The target was a bacterial ribonuclease H.

Target sequence: MESLPSKTEIVKIYSDGACSGNPGRGGYGVVLIDGGNRTELSQGYRLTTNNRMELLAAITALQSLEGKRRVKLYTDSRYISEAINLGWVKTWQAKNWRKSGRGKVLNPDLWQKLVGLLDKHQVEVIWVEGHAGHKENERADRLAVAAAKSPALAADEGYENSQASDQPALF

Starting minibinder: VTELDAVEDAAEFLIERMSEAQQSAGRSGDEEFRARYSSPEGKRAVEEEFQALLARIAELRAQ

Predicted starting complex, target first:
């Protein structure tokens, strides 16, 4: 285990989410390249949001790694890249996932999972412009779209449970 | 609520809408914002709004 060359190898992760509505049917796609190994991951969801699929793609990819790794995570999600690179995620964590103003942090369940993985690994988040010819991100997009159309759809329980807690305007 | 909190909340809200407008399969939700963000002029205006919020955040953090 200590003899593995993992310290010199950077894992490249290309992630994308897709959703045919917001909320709606969605999916995520991942291309993971680790040395000579290439892995593709995907999963469709019956009711979710685009930003949740983007987050789940990153979470799933990082969870698949063994041990602490150096990672370059390529995403076309400004939601993810800006929140991480501007330090918003650390502020949210320090404030117990609350905003001091009128709202709450969106998708706190998924952000909590992702921050734990970002703390475990050495992750550089690299934003790429969507549909700009980035081969592996285009593959991740195709995986996400195909997963959203798959007959094997999972439940995004964090999203669905949060909708069940909404109260109607008339109590 | 500090001014920094309010400006960060606005930036977070805007980037969420920008990110959702970029999805390839999205045709519902905030159609008005989506239509605005899809045109070259509207996209430029939204990007300028976002950059102005980021600049204000940087100013407030330096105080």
């Amino acid at each position: 285990m200590e003899s593995l060359p993992s310290k010199t190898e950077i894992v490249k992760i290309y992630s994308d989410g897709a959703c045919s509505g917001n909320p709606g049917r969605g999916g995520y796609g991942v291309v993971l390249i680790d040395g000579g190994n290439r892995t593709e991951l995907s999963q469709g969801y019956r009711l979710t949001t685009n930003n949740r699929m983007e987050l789940l793609a990153a979470i799933t990819a990082l969870q698949s790694l063994e041990g602490k790794r150096r990672v370059k995570l390529y995403t076309d999600s400004r939601y993810i890249s800006e929140a991480i690179n501007l330090g918003w995620v650390k502020t949210w964590q320090a404030k117990n996932w609350r905003k001091s103003g009128r709202g709450k942090v969106l998708n706190p369940d998924l952000w909590q999972k992702l921050v734990g993985l970002l703390d475990k690994h050495q992750v550089e988040v690299i934003w790429v412009e969507g549909h700009a010819g980035h081969k592996e991100n285009e593959r991740a997009d195709r995986l996400a779209v195909a997963a959203a159309k798959s007959p094997a759809l999972a439940a995004d329980e964090g999203y669905e449970n949060s909708q069940a807690s909404d109260q109607p305007a008339l109590f | 609520v500090t001014e920094l909190d309010a400006v960060e909340d606005a930036a977070e809200f805007l980037i969420e809408r920008m990110s959702e407008a970029q999805q390839s399969a999205g045709r519902s939700g905030d159609e008005e914002f989506r239509a605005r963000y899809s045109s070259p002029e509207g996209k430029r205006a939204v990007e300028e709004e976002f950059q102005a919020l980021l600049a204000r955040i940087a100013e407030l953090r330096a105080q």

All structures and binding effects here were computed rather than measured, so experiments might disagree.

## Step 1: E8Y, E12A and Q22Y

Predicted affinity fell with E8Y, E12A and Q22Y. Binder E12 had rested against target W88 and W92, hydrogen-bonding to W92 and pairing with K99, whereas binder E8 and Q22 made only marginal contacts. Truncating E12 was the likeliest cause, but the substitutions came together and the variant could not be placed reliably.

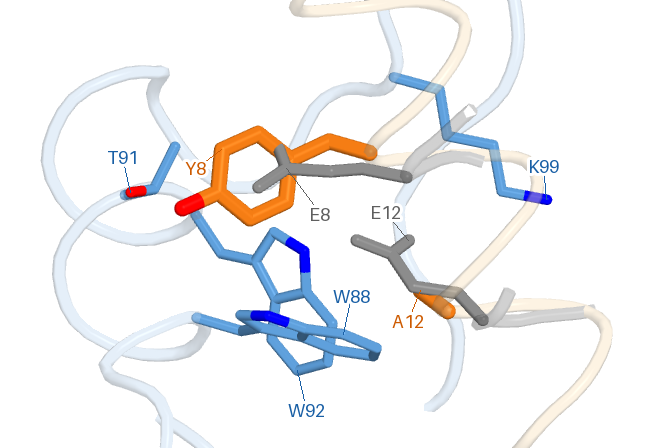
E12A and E8Y near target W88, W92 and K99, with old side chains gray, new ones orange and target residues blue. In every panel, a dashed line is a polar contact in that particular model; the discussion ignores those that don't recur across predictions.

## Step 2: R61M

R61M, in helix 3, was predicted to weaken binding. The arginine had donated a hydrogen bond to the backbone of target L86, which a methionine side chain cannot do. The new pose was too uncertain to confirm that explanation.

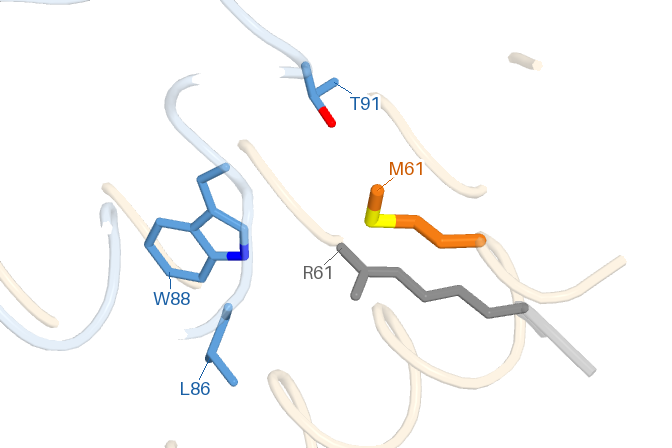
R61M beside target L86, W88 and T91.

## Step 3: L54Y

L54Y underperformed the starting design in silico. This helix 3 leucine had made a hydrophobic contact with target L86. A larger, more polar ring may have fitted poorly there, although no dependable pose emerged. The start remained the best design so far.

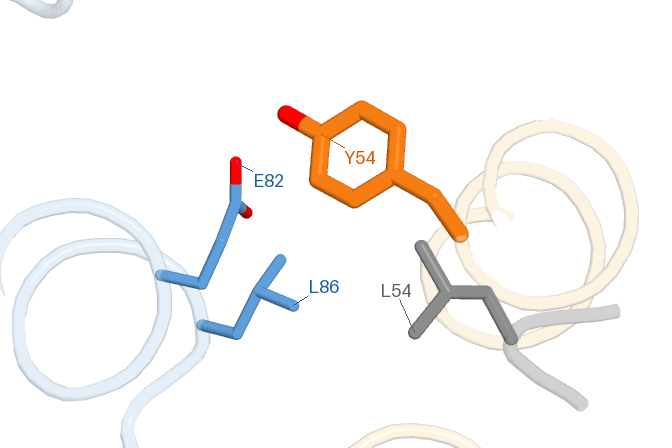
L54Y beside target E82 and L86.

## Step 4: Q23K and S24D

Q23K with S24D left predicted affinity about unchanged, and the pair was set aside. In helix 1, Q23 had contacted target C19 and N50. The lysine instead formed salt bridges with target D16, E54 and D76 and hydrogen-bonded to the G17 backbone. Binder position 24 went from grazing target D141 to grazing C19. An aspartate near this acidic surface may have offset any benefit from the lysine.

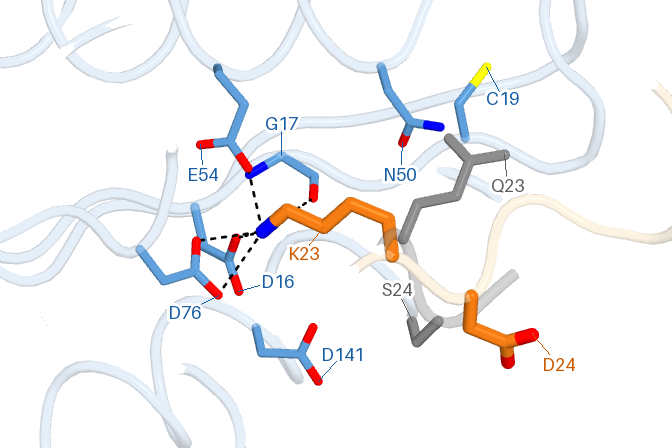
Q23K and S24D among target D16, G17, C19, E54, D76 and D141.

## Step 5: A6E, F13D and Q23K

With A6E, F13D and Q23K, predicted affinity rose sharply, and this became the best design so far. Binder K23 again engaged target D16, E54, D76 and G17, while also lying against N50. These clustered carboxylates are natural partners for a positive charge.

Binder position 6 had no persistent contact before or after, and D13 only brushed target K99. Still, the beginning of helix 1 gained contacts with a target loop: binder V1, E8 and D9 met target R102, S100 and K99, respectively. Binder R61 lost its hydrogen bond. Better charge matching at both sites plausibly explained the gain, but no substitution was tested alone.

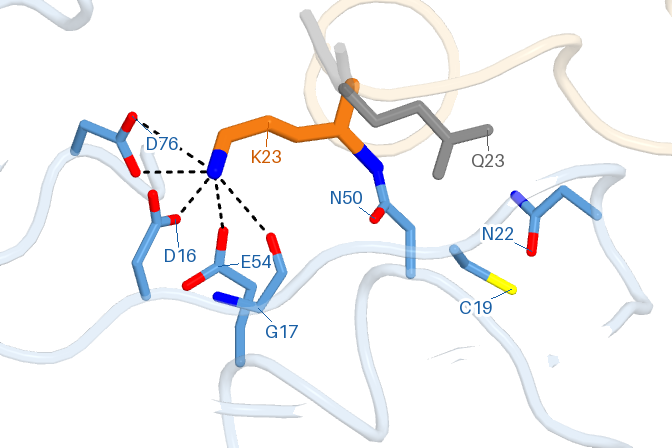
Q23K among target D16, G17, N50, E54 and D76.

## Step 6: M18Y

M18Y was predicted to improve binding and was carried forward. Both side chains at this helix 1 position only skimmed target R78, so the local contacts did not explain the gain. Elsewhere, binder E20 acquired a hydrogen bond to target T49, and binder A11 eased away from target W88.

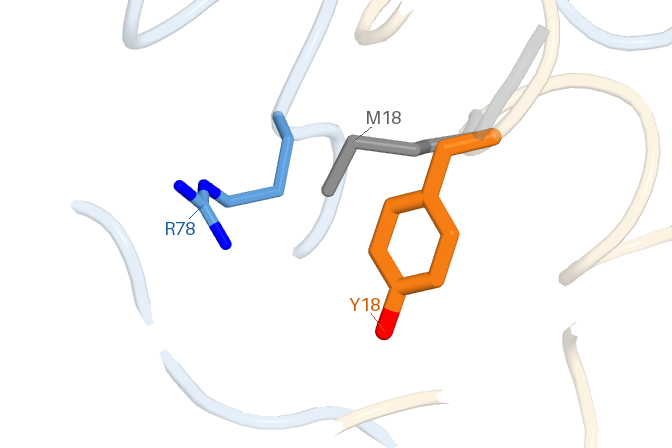
M18Y near target R78.

## Step 7: E12Q and S24A

E12Q and S24A were predicted to be tolerated, without a gain, and were not kept. Binder Q12 preserved the contacts with target W88, W92 and K99, including the W92 hydrogen bond, but lacked the salt bridge. Binder position 24 exchanged a hydrogen bond to target N22 for nonpolar contact with F171. Shape and hydrogen bonding may therefore have mattered more than charge at position 12.

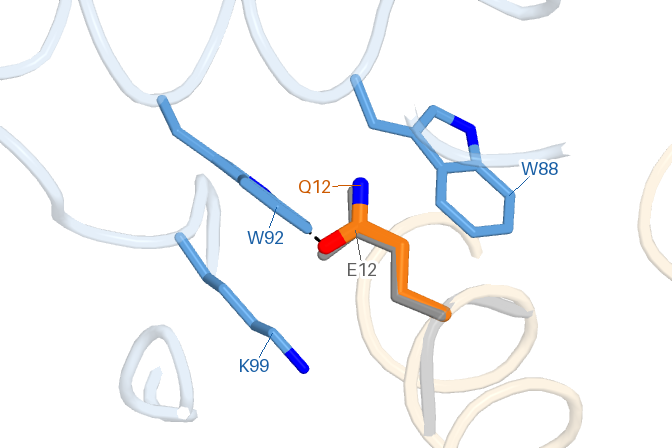
E12Q against target W88, W92 and K99.

## Step 8: A11S

A11S made no appreciable difference in silico, so alanine stayed. Either residue made only glancing contact with target W88, suggesting room for a small hydroxyl but little use for it.

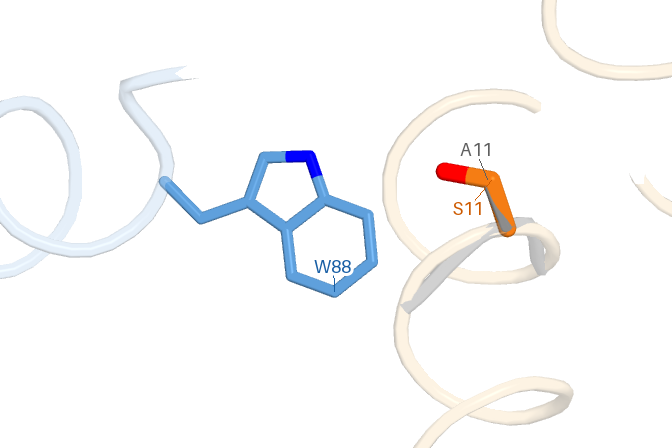
A11S near target W88.

## Step 9: D9K, I15W and S28V

The combination of D9K, I15W and S28V was predicted to be severely damaging. Binder D9 had hydrogen-bonded to the target backbone from S100 to G103; lysine instead put a positive charge near target R102. Binder I15 had nestled against target R78, E82 and W88, while tryptophan reached Y79, A83, W88 and W92 in a shifted pose. The binder's loop position 28 lost only a faint contact with target N22. Charge repulsion, excess bulk or both could have been responsible.

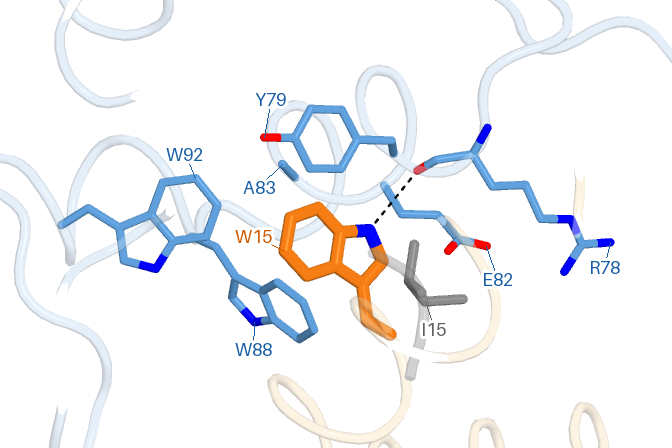
I15W among target R78, Y79, E82, A83, W88 and W92.

## Step 10: S38L

Predicted affinity held steady with S38L, which was not retained at this step. Neither side chain at this helix 2 position made lasting contact with the target, although binder S19 gained a backbone hydrogen bond to target N50.

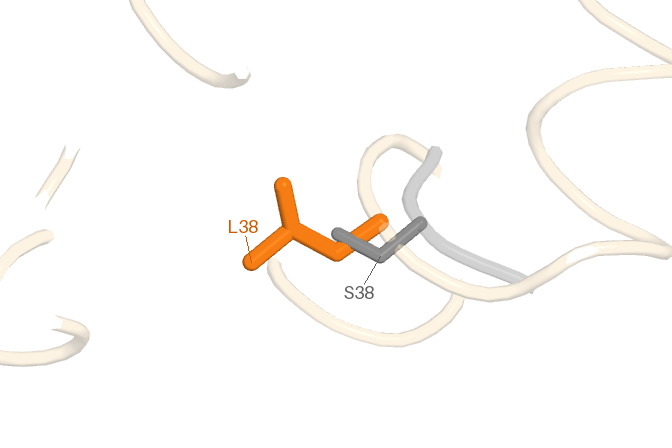
S38L, with no target residue close enough to be drawn.

## Step 11: F50K

F50K was predicted to impair binding greatly. In helix 3, F50 had covered target E82 and W88. Lysine formed a salt bridge with E82 but sat near the positive target R78, which lost its own bridge to binder E47. The new ion pair apparently could not repay the lost aromatic packing and disturbed charge network.

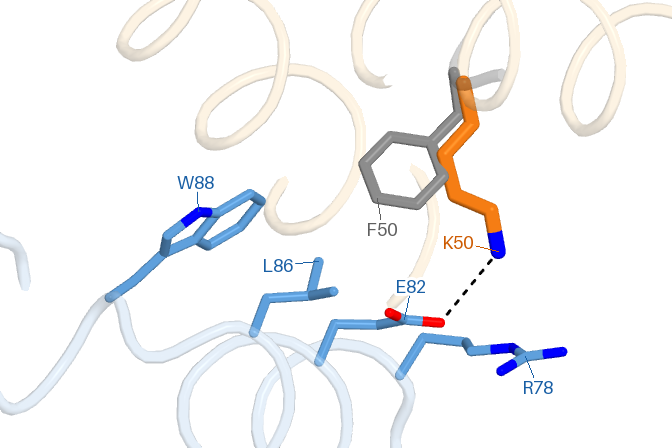
F50K among target R78, E82, L86 and W88.

## Step 12: G26E and S38L

Together, G26E and S38L outperformed the best design so far in silico, and both were kept. Binder G26 had scarcely reached target G21, whereas glutamate lay against target H131 and hydrogen-bonded to it. Binder E20 and S24 also gained hydrogen bonds to target N50. Since L38 still made no lasting contact and had been neutral alone, G26E was the probable source of the gain. Replacing glycine may also have steadied helix 1.

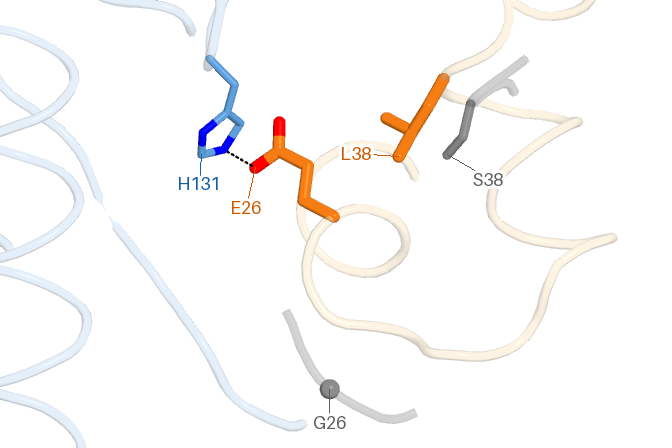
G26E and S38L with target H131, the old binder laid onto the new pose.

## Step 13: E12L and S19Y

Predicted affinity fell steeply with E12L and S19Y. Leucine still touched target W92 and K99 but gave up the hydrogen bond, the salt bridge and the contact with W88. Binder S19 had hydrogen-bonded to the backbone of target Y79; the much larger tyrosine leaned on R78 instead. Loss of either polar anchor could have hurt, and their effects were not separated.

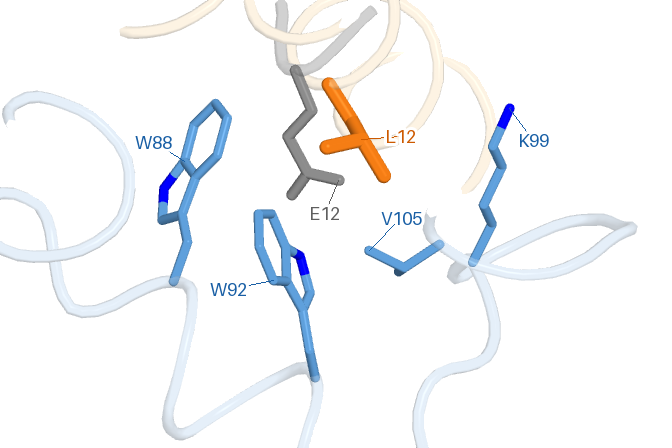
E12L near target W88, W92, K99 and V105.

## Step 14: A11W

A11W was predicted to weaken binding substantially. Where alanine had hardly reached target W88, tryptophan contacted E82, W88 and W92 and hydrogen-bonded to E82. However, binder D9 lost its contact with target G101 and its hydrogen bonds to the R102 and G103 backbone. Given that serine had been tolerated, bulk was the likely problem, perhaps levering helix 1 away from that loop.

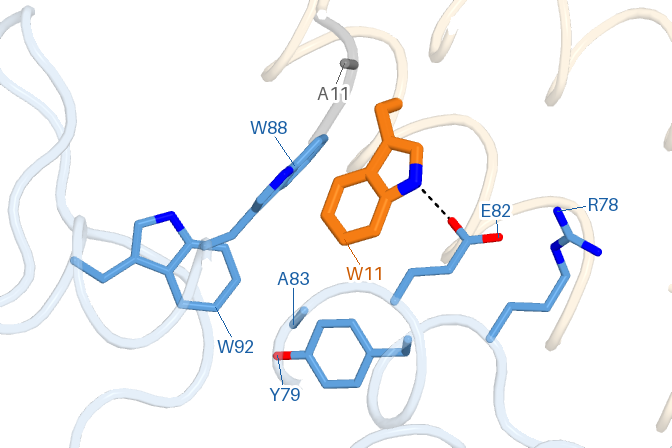
A11W among target E82, W88 and W92.

## Step 15: D5R, E16R and E47K

The charge reversals D5R, E16R and E47K underperformed by a wide margin in silico. Binder position 5 stayed against target S100. Binder R16 kept the contacts with target N51, Y79 and L106 but lost the K99 salt bridge, and E47K removed the bridge to target R78. These basic target residues seemed to need acidic partners, though the share of each substitution remained unknown.

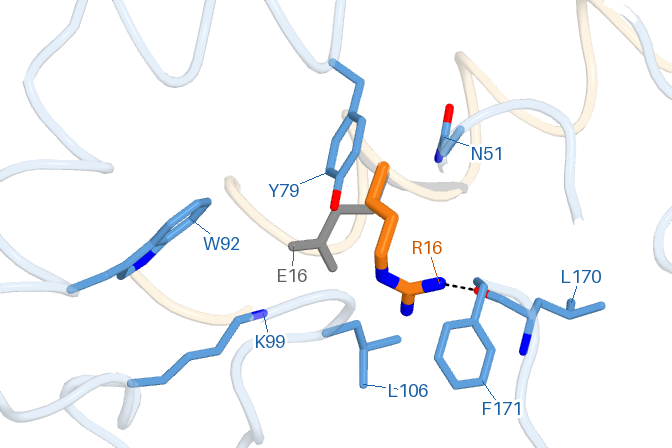
E16R among target N51, Y79, K99 and L106.

## Step 16: Y18F, E26D and K43M

Y18F, E26D and K43M were predicted to impair binding. Phenylalanine grazed target R78 much as tyrosine had. The shorter binder D26 no longer reached target H131 and only brushed S20, while K43M in helix 3 removed a salt bridge to target E129. The bridge between binder E12 and target K99 also disappeared. Any of these polar losses could have contributed.

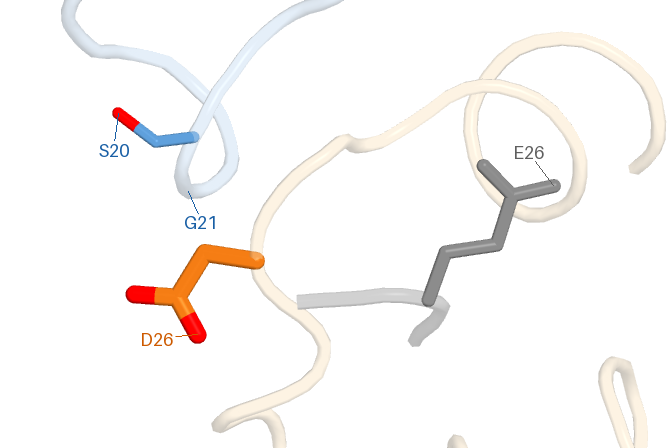
E26D near target S20 and G21, the old binder laid onto the new pose.

## Step 17: D9N

D9N was predicted to be roughly neutral and was not adopted. Asparagine kept the hydrogen bond to the backbone of target S100 but lost those to G101, R102 and G103, resting against K99 and R102. A new salt bridge between binder D13 and target R102 may have compensated.

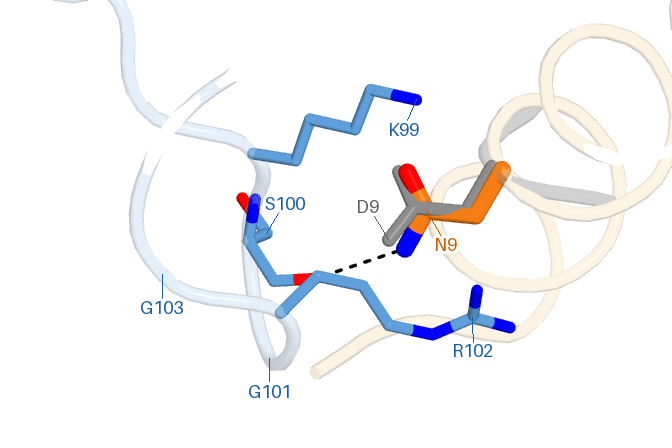
D9N along the target loop from K99 to G103.

## The final design and what the predictions favored

The best design overall came from step 12 and carried A6E, F13D, M18Y, Q23K, G26E and S38L. It far outperformed the start in silico, with a confidently predicted interface.

Final sequence: VTELDEVEDAAEDLIERYSEAQKSAERSGDEEFRARYLSPEGKRAVEEEFQALLARIAELRAQ

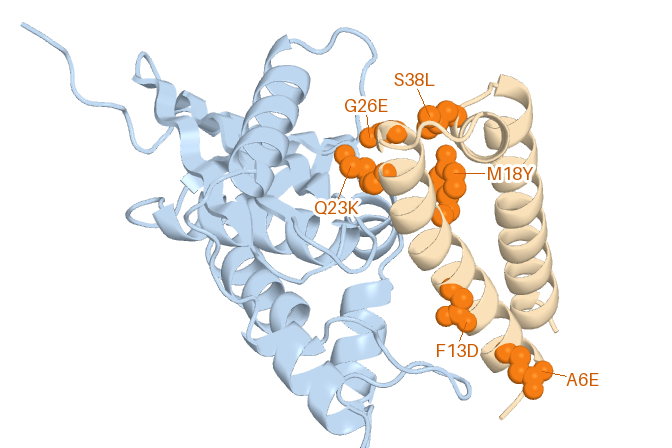
The final complex, with the target pale blue, the binder pale orange and side chains that differ from the start as orange spheres.

The predictions favored a helix 1 whose charges complemented the target along its length. Acidic binder residues E6, E12, D13 and E16 faced target K99 and R102, while binder K23 reached the acidic cluster of target D16, E54 and D76. Binder position 9 accepted aspartate or asparagine for bonding to the loop backbone, and position 12 accepted glutamate or glutamine against target W88 and W92. Further along, binder S19 and E20 supplied hydrogen bonds around target Y79, N22 and T49 to N51, and a glutamate at binder position 26 was long enough to reach target H131. Tyrosine was preferred to methionine at position 18, for no evident structural reason.

Around target E82, L86 and W88, the predictions favored a small residue at binder position 11 and nonpolar packing from binder I15, F50 and L54. Helix 3 added salt bridges from binder K43 and E47 to target E129 and R78. The changes to avoid were bulk at position 11, lysine at 50 and, with less structural certainty, tyrosine at 54 and methionine at 61. Combined substitutions also argued against large aromatics at 15 and 19, nonpolar residues at 12, and positive charges facing target R78, K99 or R102.